# Reading a minibinder's interface with a YbjN domain protein

The starting design is a 91-residue minibinder that lays its helices 1 and 3 against a YbjN domain-containing protein from Planctomycetota.

Target: MPGIDAVTDILAAVRDRAAASARFASLALEGERLRCRAKGAEAEAWYVVDRDGGRWSVALLTPDRWLSESVEGDMLEGRDSAEELVDDELVEVGFANRCGKVRHFRDEDKTYVFRTDVPLDGIGDVPAAIATFLLAFEAAFGQLGDMGGGD

Starting design: SRWGIGLTPEEEAKLEALLKINREVLRELLEMPPEEYERMMREVLRRKIREHGMEEEVTEEEFEHMAKNLKALLNFYRRRKERKERRERGQ

In silico complex, binder last:
Amino acid sequence: MPGIDAVTDILAAVRDRAAASARFASLALEGERLRCRAKGAEAEAWYVVDRDGGRWSVALLTPDRWLSESVEGDMLEGRDSAEELVDDELVEVGFANRCGKVRHFRDEDKTYVFRTDVPLDGIGDVPAAIATFLLAFEAAFGQLGDMGGGD
Amino acid sequence: SRWGIGLTPEEEAKLEALLKINREVLRELLEMPPEEYERMMREVLRRKIREHGMEEEVTEEEFEHMAKNLKALLNFYRRRKERKERRERGQ
Repeated sequence: MPGIDAVTDILAAVRDRAAASARFASLALEGERLRCRAKGAEAEAWYVVDRDGGRWSVALLTPDRWLSESVEGDMLEGRDSAEELVDDELVEVGFANRCGKVRHFRDEDKTYVFRTDVPLDGIGDVPAAIATFLLAFEAAFGQLGDMGGGD
Repeated sequence: SRWGIGLTPEEEAKLEALLKINREVLRELLEMPPEEYERMMREVLRRKIREHGMEEEVTEEEFEHMAKNLKALLNFYRRRKERKERRERGQ
């Protein structure tokens, strides 16, 4: 009873904060995952908050190869890693921790994924921290490659 | 999506060429002062397409799509440079 209800309660709180930001085209709680539709891309892209290996995690998911490779290519030529781009956004909002490794891979469902753990060490207000990190992650990725095609 | 799963070898080769062009354009533009980004972006993009022999393979729609993405990215990098400069002056 407590385990799944606690996860769902945290995700609902993160959803409410993400909704207030107006940074996403839509939001859906689906099982143990919050899905946030990216606003600027014509191709299908979702930011997700979920549990991965017992830790809170944020990812960008897309089935579109150009979107995924254009994002990676822009990071490579911009001379900044995904972690550095997220950290720049975290500094702007005074976040206590920094981004760990961002992994880029294609999963078993043929979805391209950029995924990282939410860095929660020493943080008491977990839903607020996850929401803040999600928004920083979106700010970093939302301007790269084919993600950045909006207004 | 035009870049979805199931591309022919010819379509894959074109995608790889466009990704390479995009990277080279970005590399060149980021060496310029930020105030030059918008003025120079389309010229650099056209020149790189020409240098790669792709003038007849890149449609106007594809050119505009690449330009739109580059514009968003260049605005992002300009803001990051401004942030870093403010932090350095304030410290």

Binder helix 1 runs along the target helix bearing W66, D74 and E77. Binder helix 3 passes the target's loop around L144 and reaches an acidic patch at D88, E89 and E92. All structures here are computed, and every statement about binding rests on a predicted score for the interface, with nothing measured.

## The N-terminal loop and the two contact helices

Q: What happens when the binder takes W3→R in its opening loop and Y77→L in helix 3?

A: The pair is predicted to destabilize the complex. Binder W3 rests on target W66 and binder Y77 on target G78, but the candidate cannot be placed reliably. Losing either aromatic surface could be responsible.

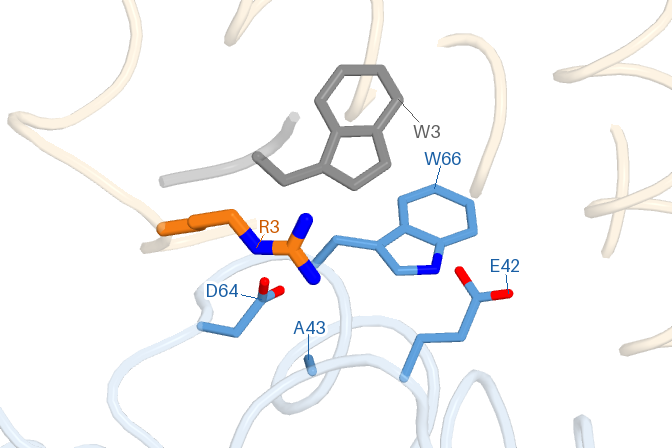
W3→R, overlaid on the earlier pose near target E42, A43, D64 and W66, with the old side chain gray, the new one orange and target residues blue. Each close-up shows one of several predicted models, with close polar atoms joined by dashes; the description keeps to bonds found in a majority of the models.

Q: How does R23→Q in helix 1 fare alongside L73→K in helix 3?

A: Predicted affinity decreases. In the starting design, binder R23 lies against target G73 and E77, and binder L73 against target D74 and L144. The candidate's pose is uncertain. A charged lysine may suit the neighbourhood of L144 poorly, though the two mutations cannot be separated.

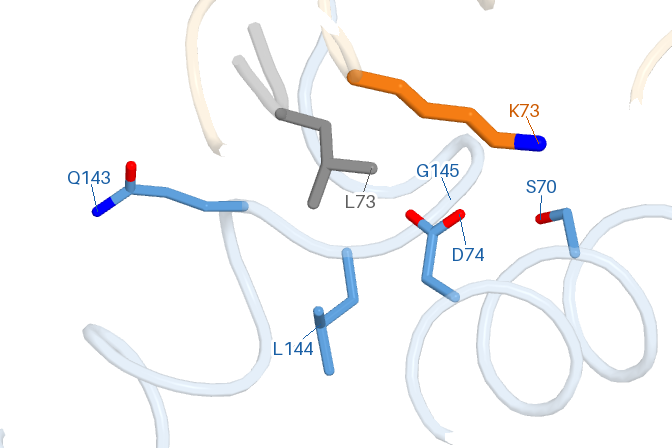
L73→K beside target S70, D74, Q143, L144 and G145.

Q: What about L18→A in helix 1 with A72→N in helix 3?

A: This is a predicted gain. The binder shifts, and A18 settles against target W66, which the leucine only grazed. Binder N72 trades alanine's contact with target G148 for a hydrogen bond to the backbone of target L144 and contact with D146. Binder R23 gains a salt bridge to target E69, while binder N22 loses its hydrogen bond to target D74. Either mutation may drive the gain, and both are carried forward in the best design so far.

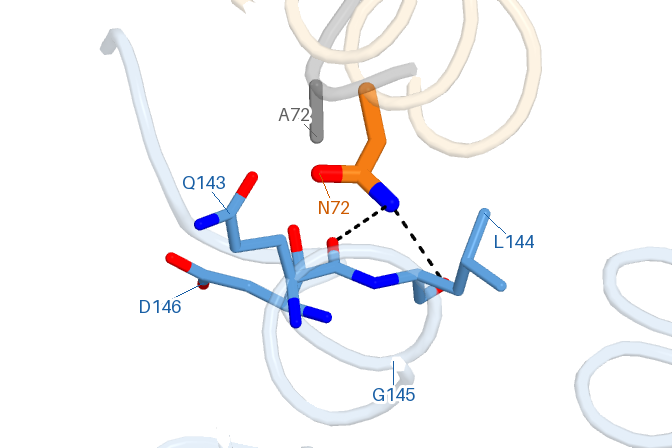
A72→N near target Q143, L144, G145 and D146, with the old binder overlaid on the new pose.

## The middle of helix 1

Q: Can the binder accommodate L19→F and R23→E?

A: The result is a large predicted loss. Binder L19 nestles among target R65, W66 and E69, and binder R23 pairs with that same E69. No dependable pose emerges for the candidate. Glutamate would put acid against acid, and phenylalanine may be too bulky.

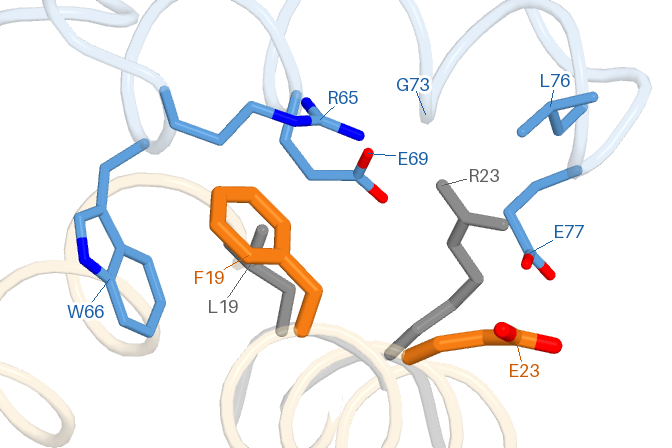
L19→F and R23→E, overlaid on the earlier pose near target R65, W66, E69, G73, L76 and E77.

Q: And histidine at both positions, L19→H and R23→H?

A: This candidate is far inferior by the score, and its placement is also uncertain. Histidine is more polar than leucine, and shorter than arginine and mostly uncharged. It plausibly replaces neither the packing on target W66 nor the salt bridge to target E69.

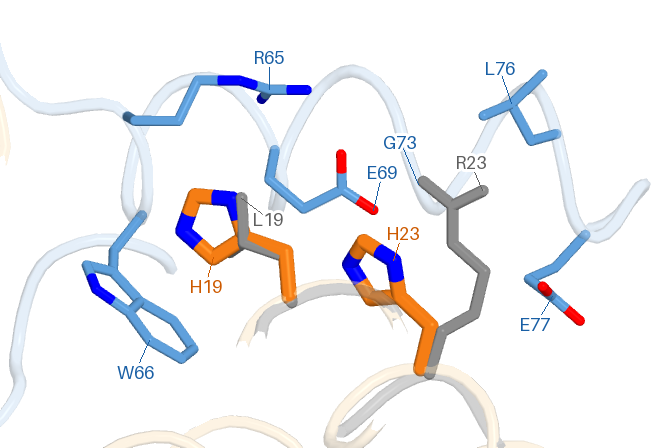
L19→H and R23→H, overlaid on the earlier pose near target R65, W66, E69, G73, L76 and E77.

Q: What does N22→R do by itself?

A: It is predicted to boost binding greatly. Where the asparagine leans on target W66, arginine forms a salt bridge with target D74, probably thanks to its reach and positive charge. The pose shifts again: binder E12 and E16 meet W66, while binder A18 leaves it. The best design so far now carries L18→A, N22→R and A72→N.

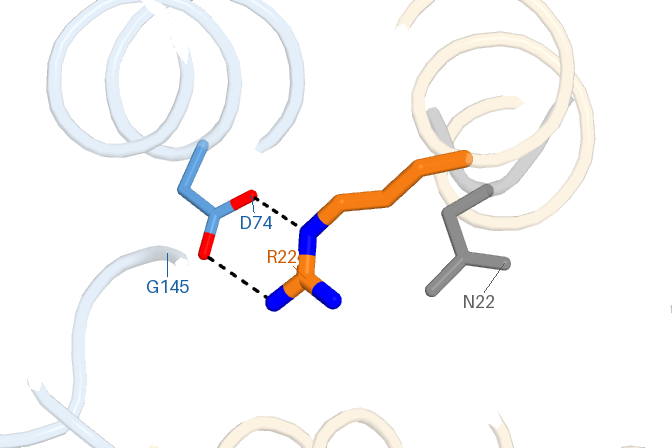
N22→R near target D74 and G145, with the old binder overlaid on the new pose.

## The packing faces of helices 1 and 3

Q: What follows from L19→I combined with Y77→H?

A: Predicted affinity decreases sharply. Binder L19 touches target W66 and S70, whereas isoleucine keeps only W66. Binder H77 merely brushes target G78, where tyrosine made firm contact. Binder L73 also loses target L144, and binder R83 its salt bridge to target D88, suggesting that helix 3 sits less snugly.

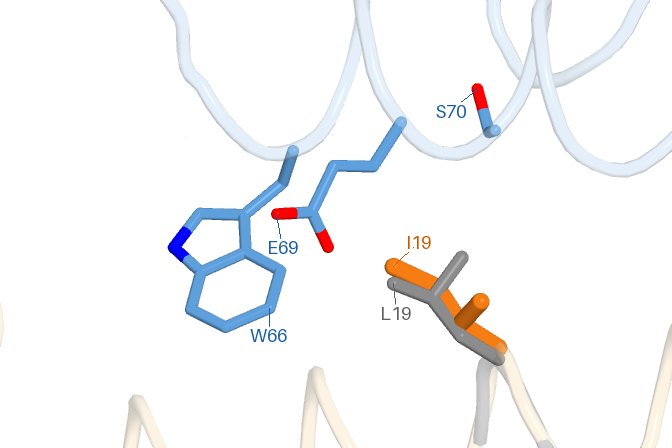
L19→I beside target W66, E69 and S70.

Q: How does the single mutation F76→V in helix 3 compare?

A: It is predicted to destabilize the complex severely. Binder F76 spans target L85 and Q143, but valine reaches only Q143, and binder L73 comes away from target L144. The large ring apparently fills a hydrophobic space that valine cannot.

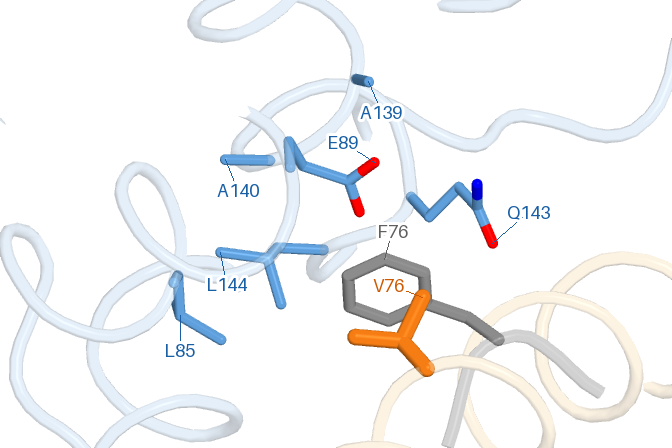
F76→V among target L85, E89, A139, A140, Q143 and L144.

Q: What if L19→I is made alone?

A: The candidate is inferior by the score. Isoleucine again keeps target W66 and misses S70, and a new salt bridge from binder R23 to target E77 does not compensate. Branching closer to the backbone seems to fit less well here. The loss is smaller than with Y77→H included, which suggests that mutation has its own cost.

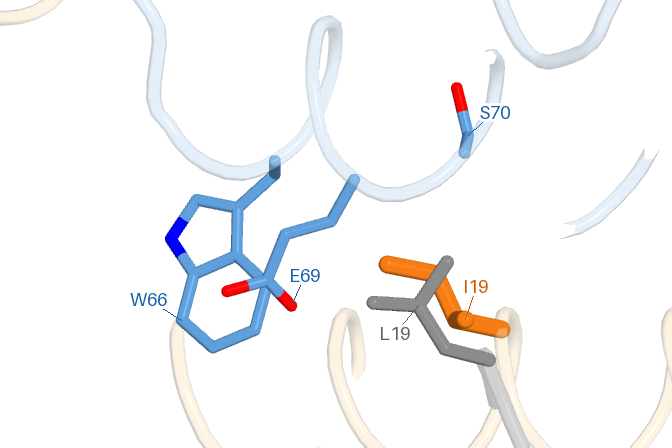
L19→I as a single mutation, beside target W66, E69 and S70.

Q: Farther along helix 1, what comes of L30→H?

A: A large predicted loss follows. Binder L30 only skims target E77 and G78, while histidine hydrogen-bonds to the backbone of E77. However, binder L26, L73 and R83 lose contacts with target D74, L144 and D88, respectively. One new bond at the rim may come at the expense of the wider fit.

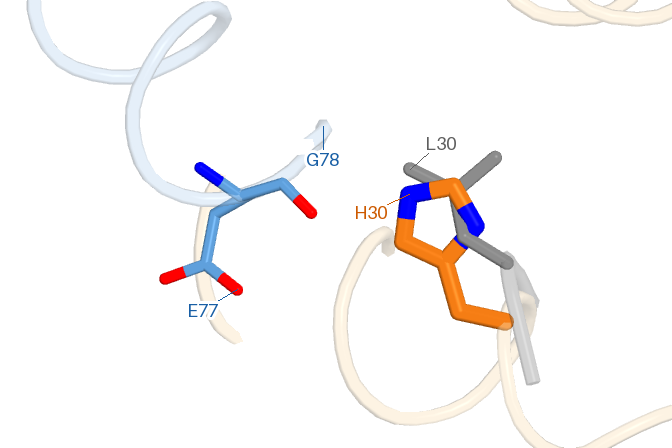
L30→H beside target E77 and G78.

Q: Within helix 3, how do H65→F and F76→V behave together?

A: They are predicted to diminish binding greatly. Binder H65 has only glancing contact with target G149 and G150, while binder F76 covers target L85 and Q143. The candidate has no trustworthy pose. F76→V is already costly alone, and the new phenylalanine does not rescue it.

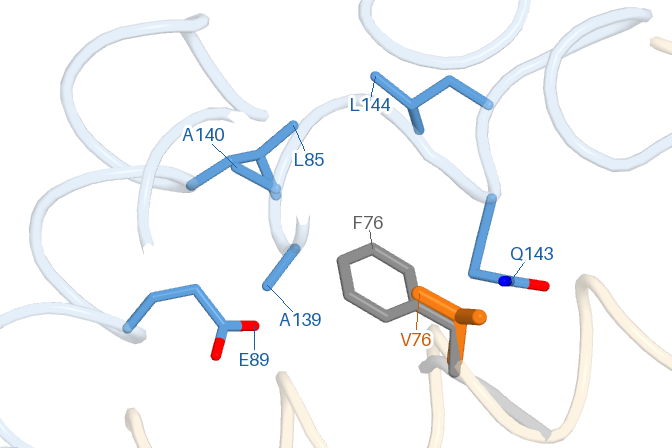
F76→V, overlaid on the earlier pose among target L85, E89, A139, A140, Q143 and L144.

Q: Where do R22→I and Y77→W lead?

A: Predicted affinity falls steeply, and the binder's position becomes uncertain. Isoleucine cannot make the salt bridge from binder R22 to target D74, and tryptophan may crowd target G78, where binder Y77 sits. Their separate shares of the loss are unknown.

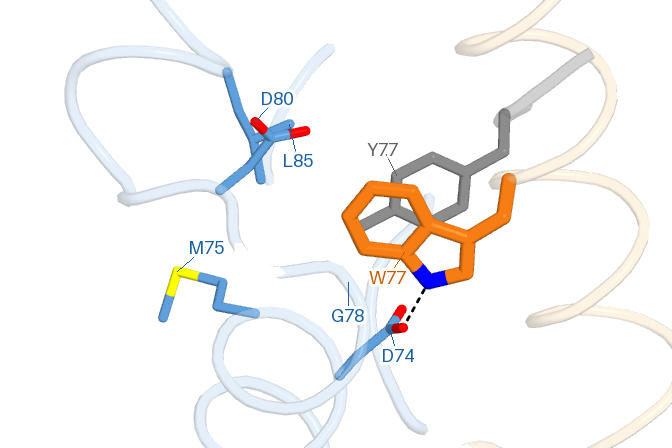
Y77→W near target D74, M75, G78, D80 and L85.

## The charged surfaces and their neighbours

Q: What is the effect of H65→K in helix 3?

A: Predicted binding is essentially unchanged. Lysine exchanges histidine's faint contact with target G149 and G150 for a salt bridge to target E42. An ion pair at the edge, competing with water, may be worth little. The mutation is not carried forward.

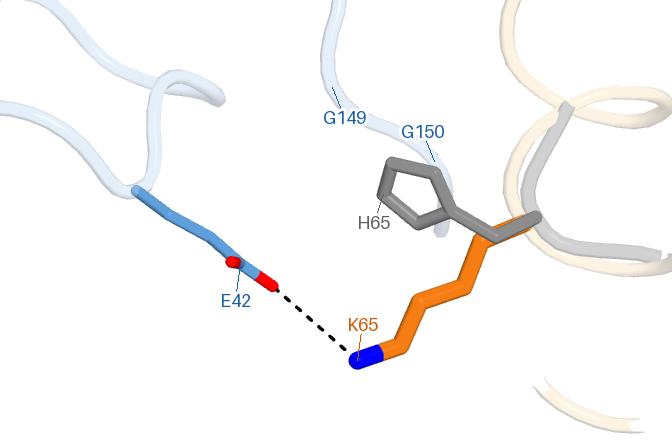
H65→K near target E42, G149 and G150.

Q: How does the binder respond to R27→H in helix 1 and R87→N in helix 3?

A: It becomes far inferior by the score. Binder R27's salt bridge with target E77 gives way to a hydrogen bond. Binder R87 pairs with target D88 and E92, bonds to the D88 backbone and touches V91, whereas asparagine holds no lasting contact. Both mutations give up length and charge, so either could matter.

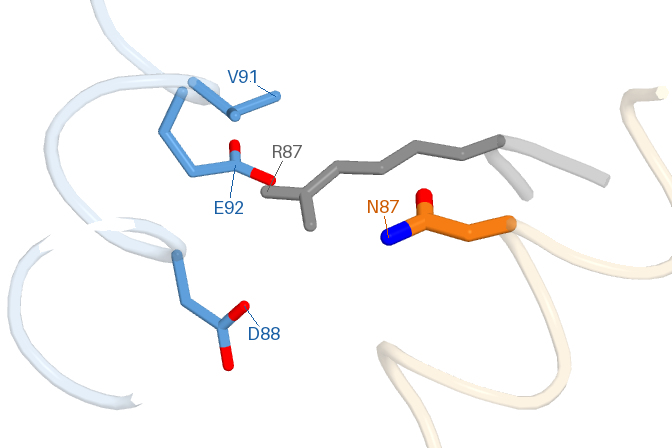
R87→N near target D88, V91 and E92.

Q: What about R80→E together with R87→A?

A: The pair is predicted to destabilize the complex strongly. Binder R80 forms salt bridges with target D80 and D88 and lies on L85, while binder R87 engages target D88 and E92. The candidate yields no credible pose, plausibly because two positive charges vanish and a negative one faces the acidic patch.

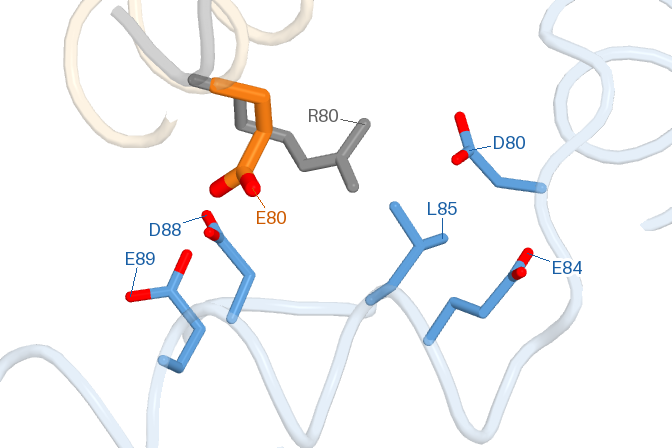
R80→E, overlaid on the earlier pose near target D80, E84, L85, D88 and E89.

Q: How do E31→Q in helix 1 and L73→M in helix 3 fare?

A: They bring a large predicted loss. Neither residue at binder position 31 keeps a stable hold on the target. Binder M73 retains target D74 but loses L144, and the pose shifts, taking binder E12 and E16 off target W66. Methionine is the likelier cause, although it is not tested alone.

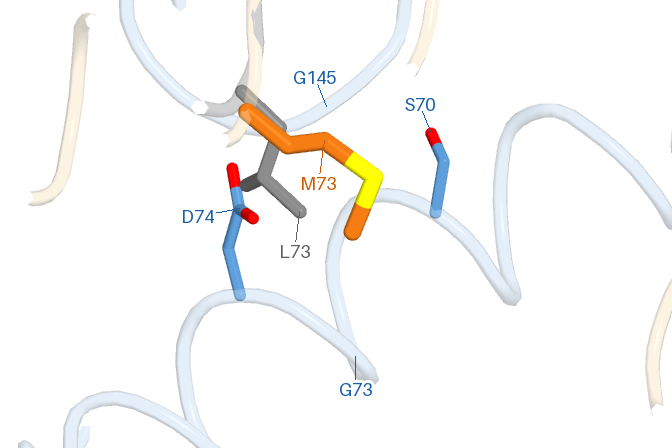
L73→M near target S70, G73, D74 and G145, with the old binder overlaid on the new pose.

Q: What does R83→E do in helix 3?

A: It is predicted to diminish binding sharply. Binder R83 forms salt bridges with target D88, E89 and E92. Glutamate loses them all and sits near the like charge of E92, while binder R87 loses its bond to the D88 backbone. This single mutation argues that the patch favors a positive partner.

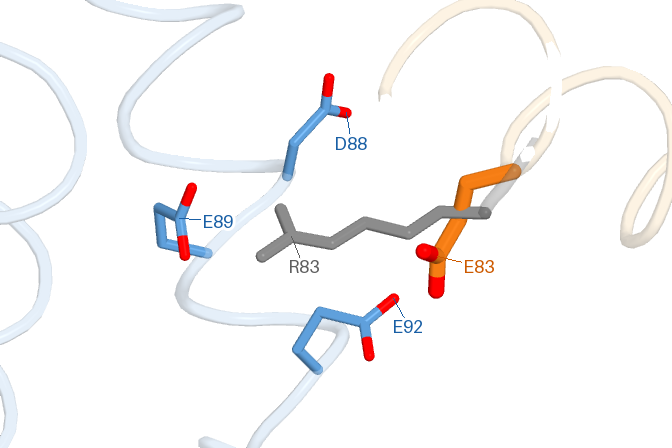
R83→E facing target D88, E89 and E92.

Q: What happens with R22→N and H65→F?

A: Predicted affinity decreases greatly. Binder N22 gives up the salt bridge to target D74 and returns to target W66. Binder F65 also moves onto W66, while binder E12 and E16 leave it as the pose shifts. Undoing N22→R could explain much of the loss, and the phenylalanine does not make up for it.

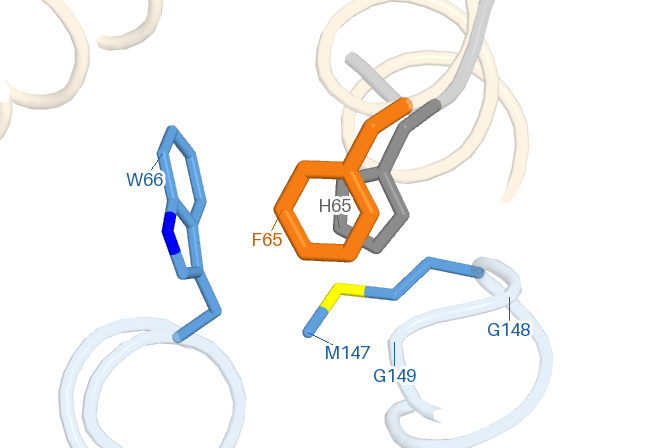
H65→F near target W66, M147, G148 and G149, with the old binder overlaid on the new pose.

## The whole interface

The best design overall carries L18→A, N22→R and A72→N. It is far superior to the start by the predicted score, and its interface is modelled with confidence.

Final design: SRWGIGLTPEEEAKLEAALKIRREVLRELLEMPPEEYERMMREVLRRKIREHGMEEEVTEEEFEHMAKNLKNLLNFYRRRKERKERRERGQ

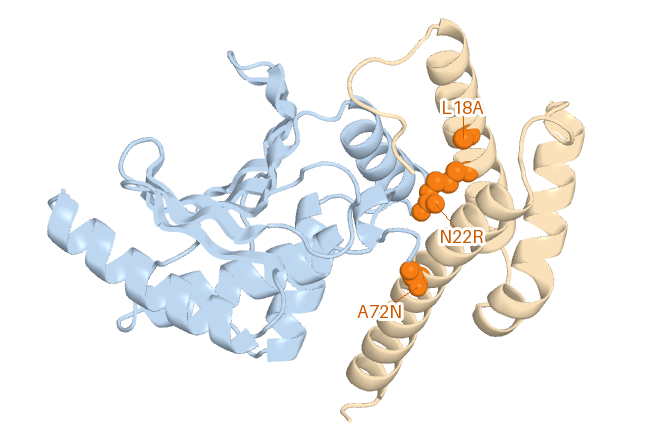
The final complex, with the target pale blue, the binder pale orange and side chains that differ from the start as orange spheres.

What does this target want from a binder? The predictions favor long, positive side chains facing its acids. The clearest cases are binder R22 against target D74 and binder R83 against target D88, E89 and E92. Binder R27, R80 and R87 fit the same pattern, though they are changed only in pairs.

The predictions also favor closely fitted packing: leucine at binder 19 against target W66 and S70, and phenylalanine at binder 76 across target L85 and Q143. Paired mutations support keeping binder L73 against target L144 and binder Y77 against target G78. Binder A18 and N72 help as a pair when introduced, but neither has a steady contact in the final pose.

They disfavor acids opposite the acidic patch, a small side chain at binder 76, and even the modest change to isoleucine at binder 19. An added polar contact is no guarantee either: lysine at binder 65 brings no predicted gain, and histidine at binder 30 brings a large predicted loss.